# Tuning an antibody Fv against a U2A'/phosphoprotein 32 family domain

The target is a eukaryotic U2A'/phosphoprotein 32 family A C-terminal domain-containing protein, possibly just one domain of it. The site spans a strand surface, a helical stretch and neighbouring loops. All structures here are modelled, so read every effect on binding as a prediction rather than a measurement.

Target: MHLRGYKAPAIENFGSTHDQFDTVDLTDNEIRKLDGFPLLKRLKHIILTDNKIIRIAEDLTFQVPNLETLILSGNNFAELKDLDPLSLCKNLTFLTLAQCPVALKPNYRLYVVFRIPNVSLLMSVLVSYFFIK

Starting Fv: VH: DVQLQESGPSLVKPSQTLSLTCSVTGDSVSRRAWSWIRKFPGNRLEYMGYVLFLDMRNYNPSLKSRISITRDTSKNQYYLDLNSVTTEDTATYYCANLPGDYWGQGTLVTVSA VL: DIVLTQSPATLSVTPGNSVSLSCRASQSEDNVVHWYQQKSHESPRLLIKYNIKRESGIPSRFRGRGRGTRFRLSINSVETEDFGMYFCQQDYDNQYTFGGGTKLEIK

Co-folded model of the target and the binder:
């Protein structure tokens, strides 16, 4: 599901009929908080590259319980503790916060891998990728 | 129980393309970063590259002009293509996830006229 | 680009003694390393990831430590099955370079 470049300020307007997609691409919007999904059991991969996110909902794991991949590159996260809600995402395996201020903090990589125990690949640079249609 | 198995030719001529397949069982090629690593004579390991979800890729800069790593989710396989090989590309080639807690057995590829 | 230097190249030890293997990175920004063992005719085996996280099934005598540019793998009371090659691998900035390895051999 491709929702690129709409200048959306928040994640909204998802309904239960959207629980048929395993991937959502919200690249290049103006989202400020990772929050606003209904219960989406099939959603595994969320791409939020180049948004304005600084905060994550404390209950994100109840919104997207099977989340495996979270691409947060080019967002505004600045504090390590603001990543803590991700510790409840028990299937979260791939994470990137490349080009976020938080990625420049001392011990950022160690904090993430110990605080978010299921992350197996923490990408530290912008990785080129293409959606295959 | 994740298992990886390399397959492909054991002998390749200089200037040809080295093509290898990694068959994955017990997990999906969509769930991990899947890498190729080679071991030269003299016990030196070299990271070659990986592919992961949405065909995101990373290549060792020393190989970037010659390497391609791809995947086929319907066959649960991923592949290495290394173009324009020389005798310096003689090595044991491994498929592995990243960081590598699952490895194939390795396949020796000799580049020789 | 980060260069990993492992030292010593060869380490001879009597079983029962403890050793420390060194991995030094050329740069210090938030780098982490993974440690592998490779015995003759076997594939590498992951021992430690992210400096200190021991993998399941790895004996507690293997311990990783360090941060920045200096990383170490300690083996407390070396056993005969521990002899072989040990490699560190960086994990920083999409760079996954291996060190040159340390051969652990019987004295």

Numbering is sequential along each chain. Antibody residues are labelled heavy or light, and unlabelled contact partners belong to the target. Initially, heavy CDR-H2 covers the strands around H45 and T69, while the light chain meets R109, V113 and F114 on the helical stretch and the loop from S120 to V125. Each design is compared with the parent sequence, meaning the best one so far.

## The light chain along the helical stretch

Light Y50, in CDR-L2, rests against V113 and hydrogen-bonds to the S120 backbone. With light Y50→D, binding is likely to be better, and the replacement is kept. The aspartate retains V113 but gives up the hydrogen bond, while light V32 shifts from L110 to R109. Extra negative charge near that arginine may help, though the contacts offer no clear explanation.

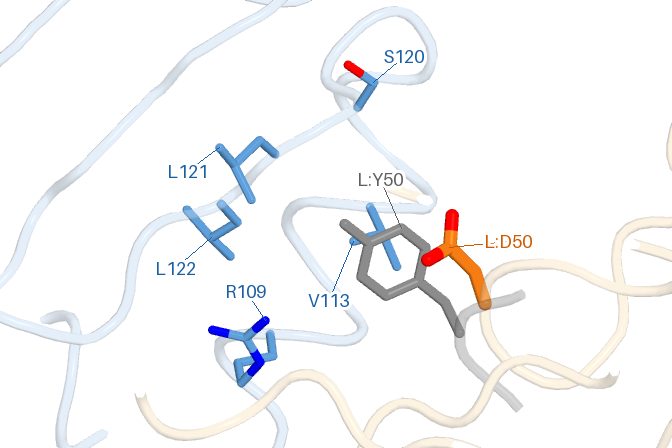
Light Y50→D near target R109, V113 and S120, with the old side chain gray, the new one orange and target residues blue. Only one of the repeated predictions is pictured each time, with dashes for its possible hydrogen bonds; a bond that most other predictions lack is treated as absent in the text.

Light D91, in CDR-L3, holds R109 through a salt bridge and a hydrogen bond from its own backbone. The predicted outcome of light D91→E is a loss of binding. The complex cannot be modelled reliably, so there are no contacts to interpret, but conserving the charge is apparently not enough.

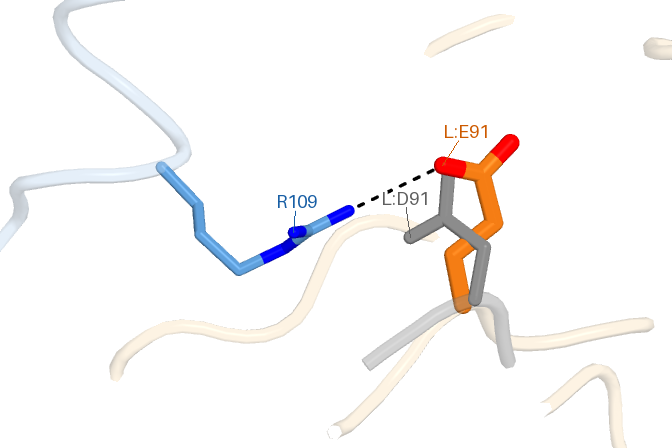
Light D91→E beside target R109.

## CDR-H2 on the strands, CDR-L3 on the loop

Next comes heavy L54→M with light D91→Y/N94→D. In the parent, heavy L54 lies against T23 and F131, light D91 pairs with R109, and light N94 touches V125. The prediction is a gain of affinity, and all three carry forward.

Heavy M54 only grazes the leucine's partners. Light Y91 sacrifices the salt bridge but keeps the backbone bond and reaches L121, which heavy L98 releases. Light D94 hydrogen-bonds to the S124 backbone, and light Q90 and the light D30 backbone gain bonds to R109. The light chain looks the likelier source of the gain, but the replacements cannot be credited separately.

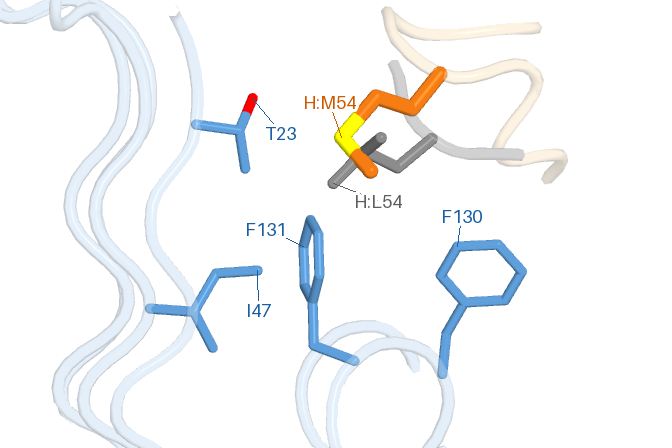
Heavy L54→M near target T23, I47, F130 and F131.

Heavy F53→V/M54→F with light Y91→E changes both regions. Heavy F53 covers H45, T69, F94 and F131, heavy M54 makes only glancing contact, and light Y91 links R109 and L121. The computed call is unfavorable.

Heavy V53 retains only F94, while heavy F54 spreads over T23, H45, I47 and F131. Light E91 forms a salt bridge to R109 but loses the backbone bond and L121. The light D30 backbone, light V32 and light Q90 also let go of R109, which may outweigh the new charge pair.

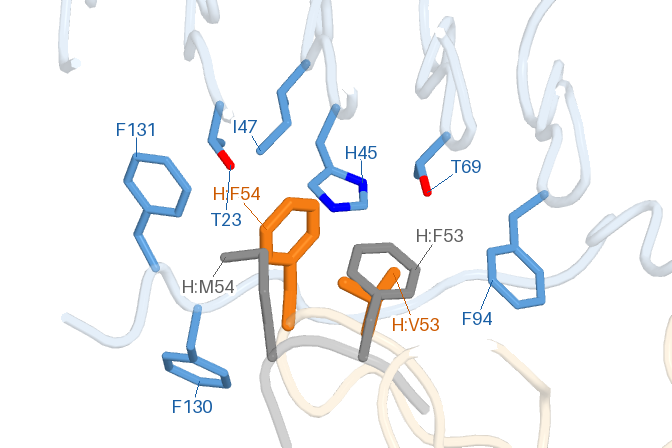
Heavy F53→V/M54→F among target T23, H45, I47, T69, F94 and F131.

Another design pairs heavy M54→F with light D93→N. The methionine skims T23 and F131, and the aspartate hydrogen-bonds to S124. Modelling estimates essentially unchanged binding, so the parent stays. Heavy F54 settles on T23, H45, I47 and I132, while light N93 only brushes S124. The effects may cancel, or both may be small.

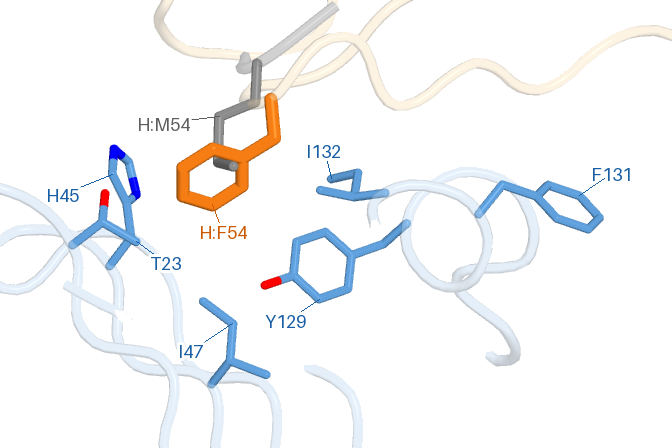
Heavy M54→F near target T23, H45, I47, F131 and I132.

## CDR-L1 at the helix backbone

Light D30 sits against N107 and R109, bonds to the backbone of Y108, R109 and L110, and reaches R109 through its own backbone too. Light D30→N is expected to weaken binding greatly.

Asparagine keeps its own backbone bond and its packing with R109, but the bonds to the target backbone vanish, as does the light V32 contact with R109. A carboxylate accepts hydrogen bonds on both oxygens and suits the exposed NH groups where a helix begins. A neutral amide probably cannot cap them as well.

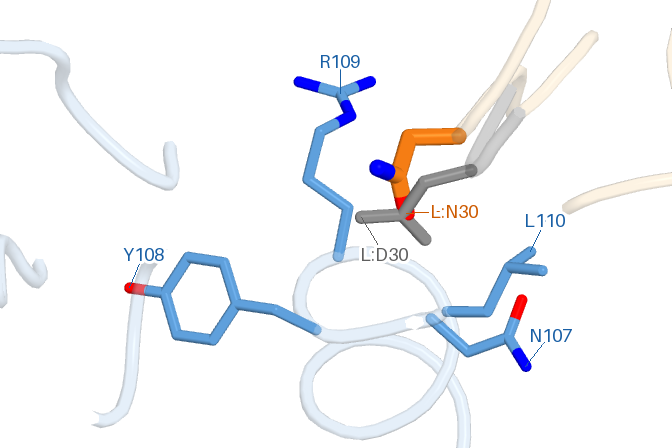
Light D30→N beside target N107, Y108, R109 and L110.

## The heavy loops and their CDR-L3 neighbours

Heavy R57, in CDR-H2, has no persistent target contact. With heavy R57→T, binding is likely to be comparable, and the parent stands. Threonine just grazes F130, suggesting a peripheral position.

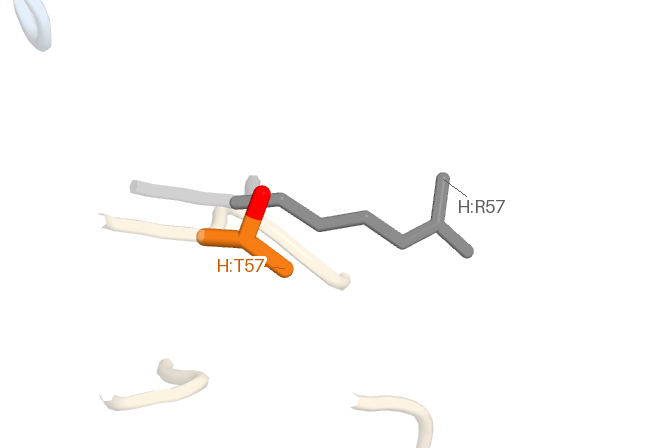
Heavy R57→T, with no target residue close enough to draw.

Heavy F53→V is then combined with light Y96→F. The heavy phenylalanine spans H45, T69, F94 and F131, while the CDR-L3 tyrosine hardly reaches L121. The predicted outcome is a gain in binding, and this becomes the parent sequence.

Heavy V53 keeps all but F131, and heavy M54 moves onto H45 and I47. Light F96 and heavy P99 now both press against L121. Removing the hydroxyl plausibly gives that leucine a more nonpolar pocket, while the smaller valine may make room on the strands. Either replacement could be responsible.

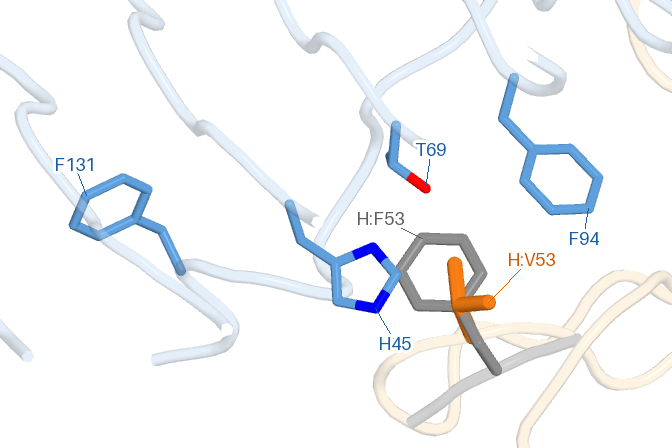
Heavy F53→V near target H45, T69, F94 and F131.

In heavy L52→V/R57→T/L98→I, only L52 starts with a stable contact, against F94. Here the prediction is a loss of affinity. Heavy V52 still meets F94, and heavy T57 and I98 remain unengaged. Heavy R31 even gains a salt bridge to E68, and light D94 a hydrogen bond to S124, so the contacts do not explain the drop.

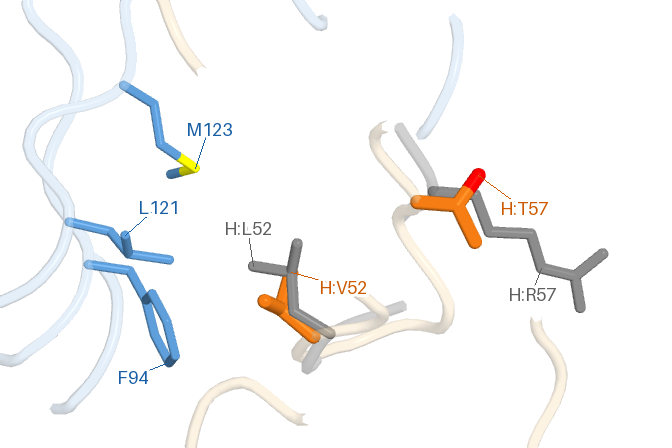
Heavy L52→V/R57→T near target F94, L121 and M123.

## Around R109 and L121

Light D93 now only skims S124 and V125. When light D93→N is evaluated alone, the computed call is neutral, and it is not adopted. Asparagine still brushes S124, so this charge seems to contribute little.

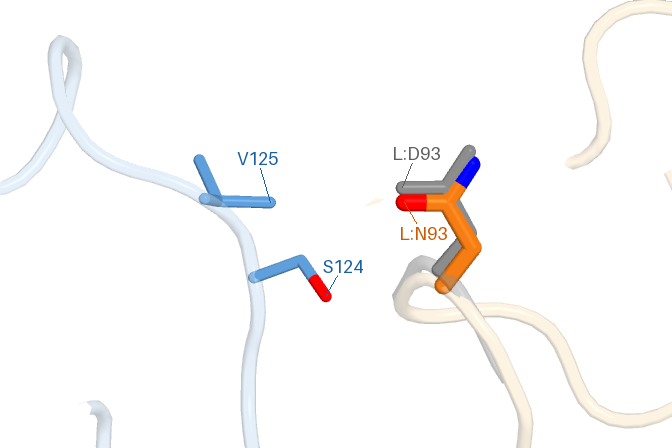
Light D93→N beside target S124 and V125.

Light Y91 bonds to R109 through its backbone and leans on L121. Modelling estimates that light Y91→E alone sharply diminishes binding.

Glutamate gains the R109 salt bridge but loses both original contacts. Heavy P99 leaves L121, and R109 loses light V32 and the light D30 backbone bond. New contacts, including heavy Y50 on L121, do not compensate. The tyrosine probably helps organize the packing between these two target residues.

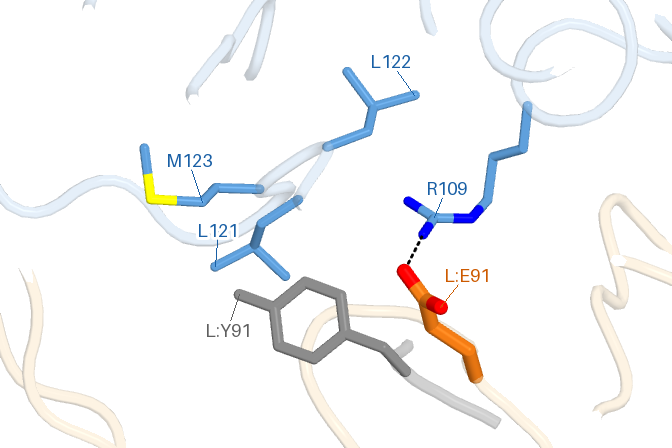
Light Y91→E near target R109, L121, L122 and M123.

Heavy M54→F with light Y91→E/D93→N revisits these positions together. Heavy M54 now lies on H45, I47 and F130, light Y91 spans R109 and L121, and light D93 grazes S124 and V125. The combination is expected to weaken binding.

Heavy F54 trades F130 for T23, heavy V53 loses T69, and light N93 stays marginal. Light E91 again forms its salt bridge while heavy P99 and the light D30 backbone disengage. Given its effect alone, the glutamate is the likely cause.

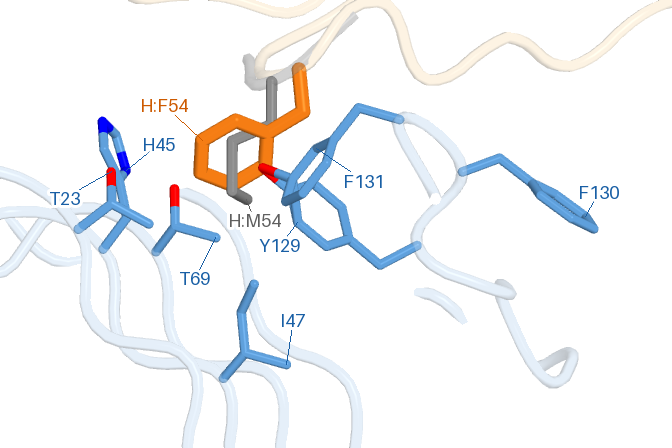
Heavy M54→F near target T23, H45, I47 and F130.

Heavy L98, in CDR-H3, has no lasting contact, whereas light Y91 engages R109 and L121. With heavy L98→I and light Y91→E together, binding is likely to be much poorer. Isoleucine only skims S120, and heavy P99 loses both S120 and L121. Light E91 repeats its exchange of contacts for a salt bridge, which is probably enough to account for the result.

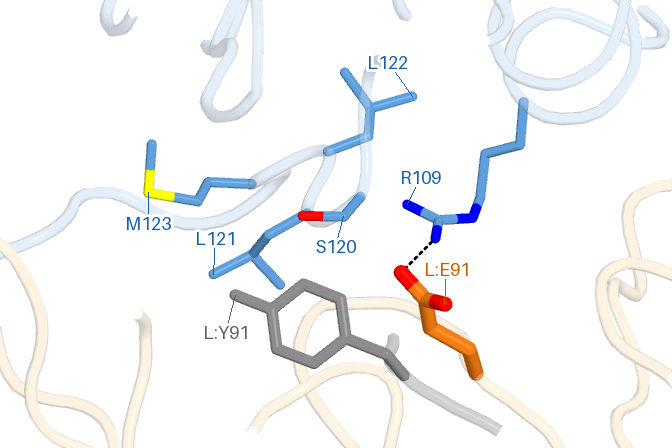
Light Y91→E near target R109, S120 and L121.

Light D30→Y/Q90→L/Y92→N alters a cluster around R109. Light D30 bonds to the helix backbone, light Q90 hydrogen-bonds to the arginine, and light Y92 lies against it. The predicted outcome is a large loss of binding. No reliable arrangement of the complex emerges. Removing the aspartate is a plausible cause, given the asparagine result, but the other replacements may contribute.

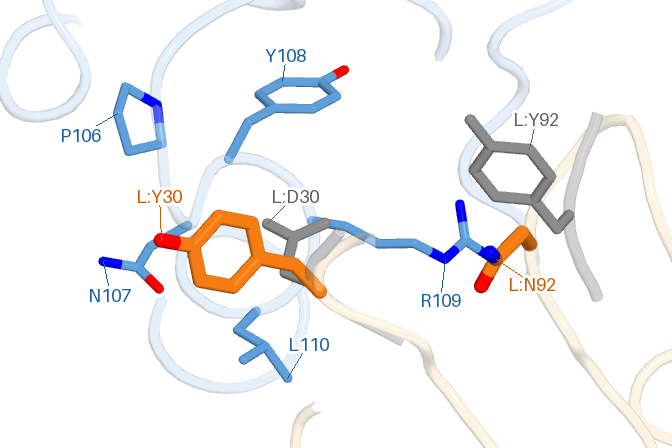
Light D30→Y/Y92→N near target N107, Y108, R109 and L110.

Light Y91→H puts a smaller, more polar ring in place of the tyrosine linking R109 and L121. The prediction is a large loss of affinity. Histidine hydrogen-bonds to R109 but misses L121, which heavy P99 also leaves as heavy Y50 moves in. Heavy V53 loses F94 and heavy M54 loses H45. As with glutamate, a polar contact to the arginine seems a poor substitute for the tyrosine's packing.

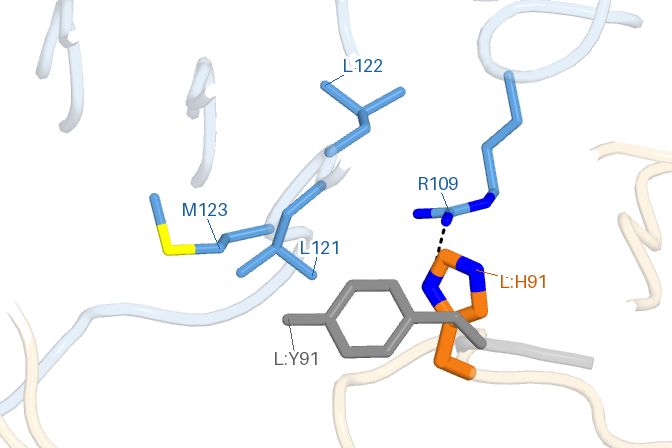
Light Y91→H near target R109, L121, L122 and M123.

Light F96 rests on L121. For light F96→T, the computed call is strongly unfavorable. Threonine makes no stable contact, heavy P99 again leaves L121, and the heavy V53 contact with F94 and the light D30 backbone bond disappear. The small side chain probably leaves the leucine's pocket incomplete.

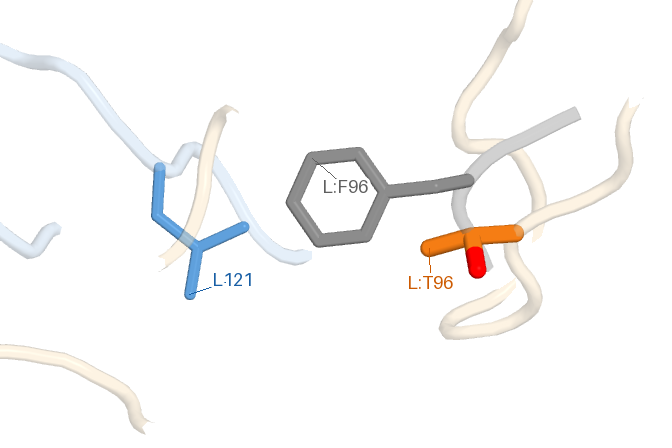
Light F96→T beside target L121.

## What the target wants from a binder

The best design carries heavy F53→V/L54→M and light Y50→D/D91→Y/N94→D/Y96→F. It is predicted to bind far better than the start, with moderate confidence in the modelled interface.

Final Fv: VH: DVQLQESGPSLVKPSQTLSLTCSVTGDSVSRRAWSWIRKFPGNRLEYMGYVLVMDMRNYNPSLKSRISITRDTSKNQYYLDLNSVTTEDTATYYCANLPGDYWGQGTLVTVSA VL: DIVLTQSPATLSVTPGNSVSLSCRASQSEDNVVHWYQQKSHESPRLLIKDNIKRESGIPSRFRGRGRGTRFRLSINSVETEDFGMYFCQQYYDDQFTFGGGTKLEIK

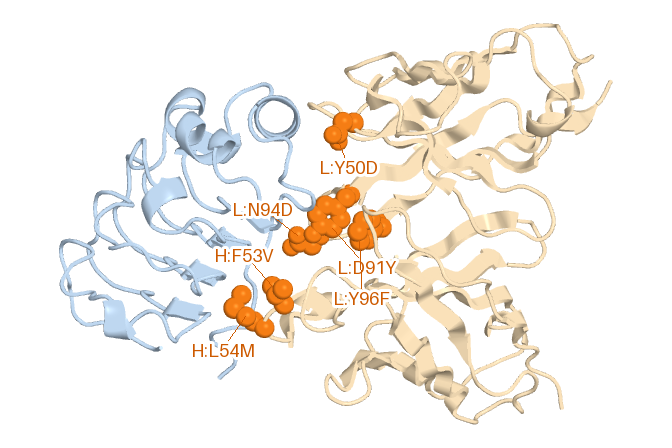
The final complex, with the target pale blue, the binder pale orange and side chains that differ from the start as orange spheres.

The predictions favor an aspartate at light 30 against the backbone of Y108 and R109, with light V32, Q90 and Y92 surrounding the arginine. Around L121 they favor large aromatic side chains, tyrosine at light 91 and phenylalanine at light 96, joined by heavy P99. Aspartate is preferred over tyrosine at light 50, beside V113.

The best model also has light D94 bonding to the backbone of S124 and V125, light I52 and K53 against F114, and nonpolar heavy L52, V53 and M54 covering H45, I47, T69 and F94. These were not tested individually. Heavy 57 and light 93 appear tolerant of the replacements tried.

The predictions argue against neutralizing light D30, shrinking light F96, or trading the packing of light Y91 for a salt bridge or side-chain hydrogen bond to R109.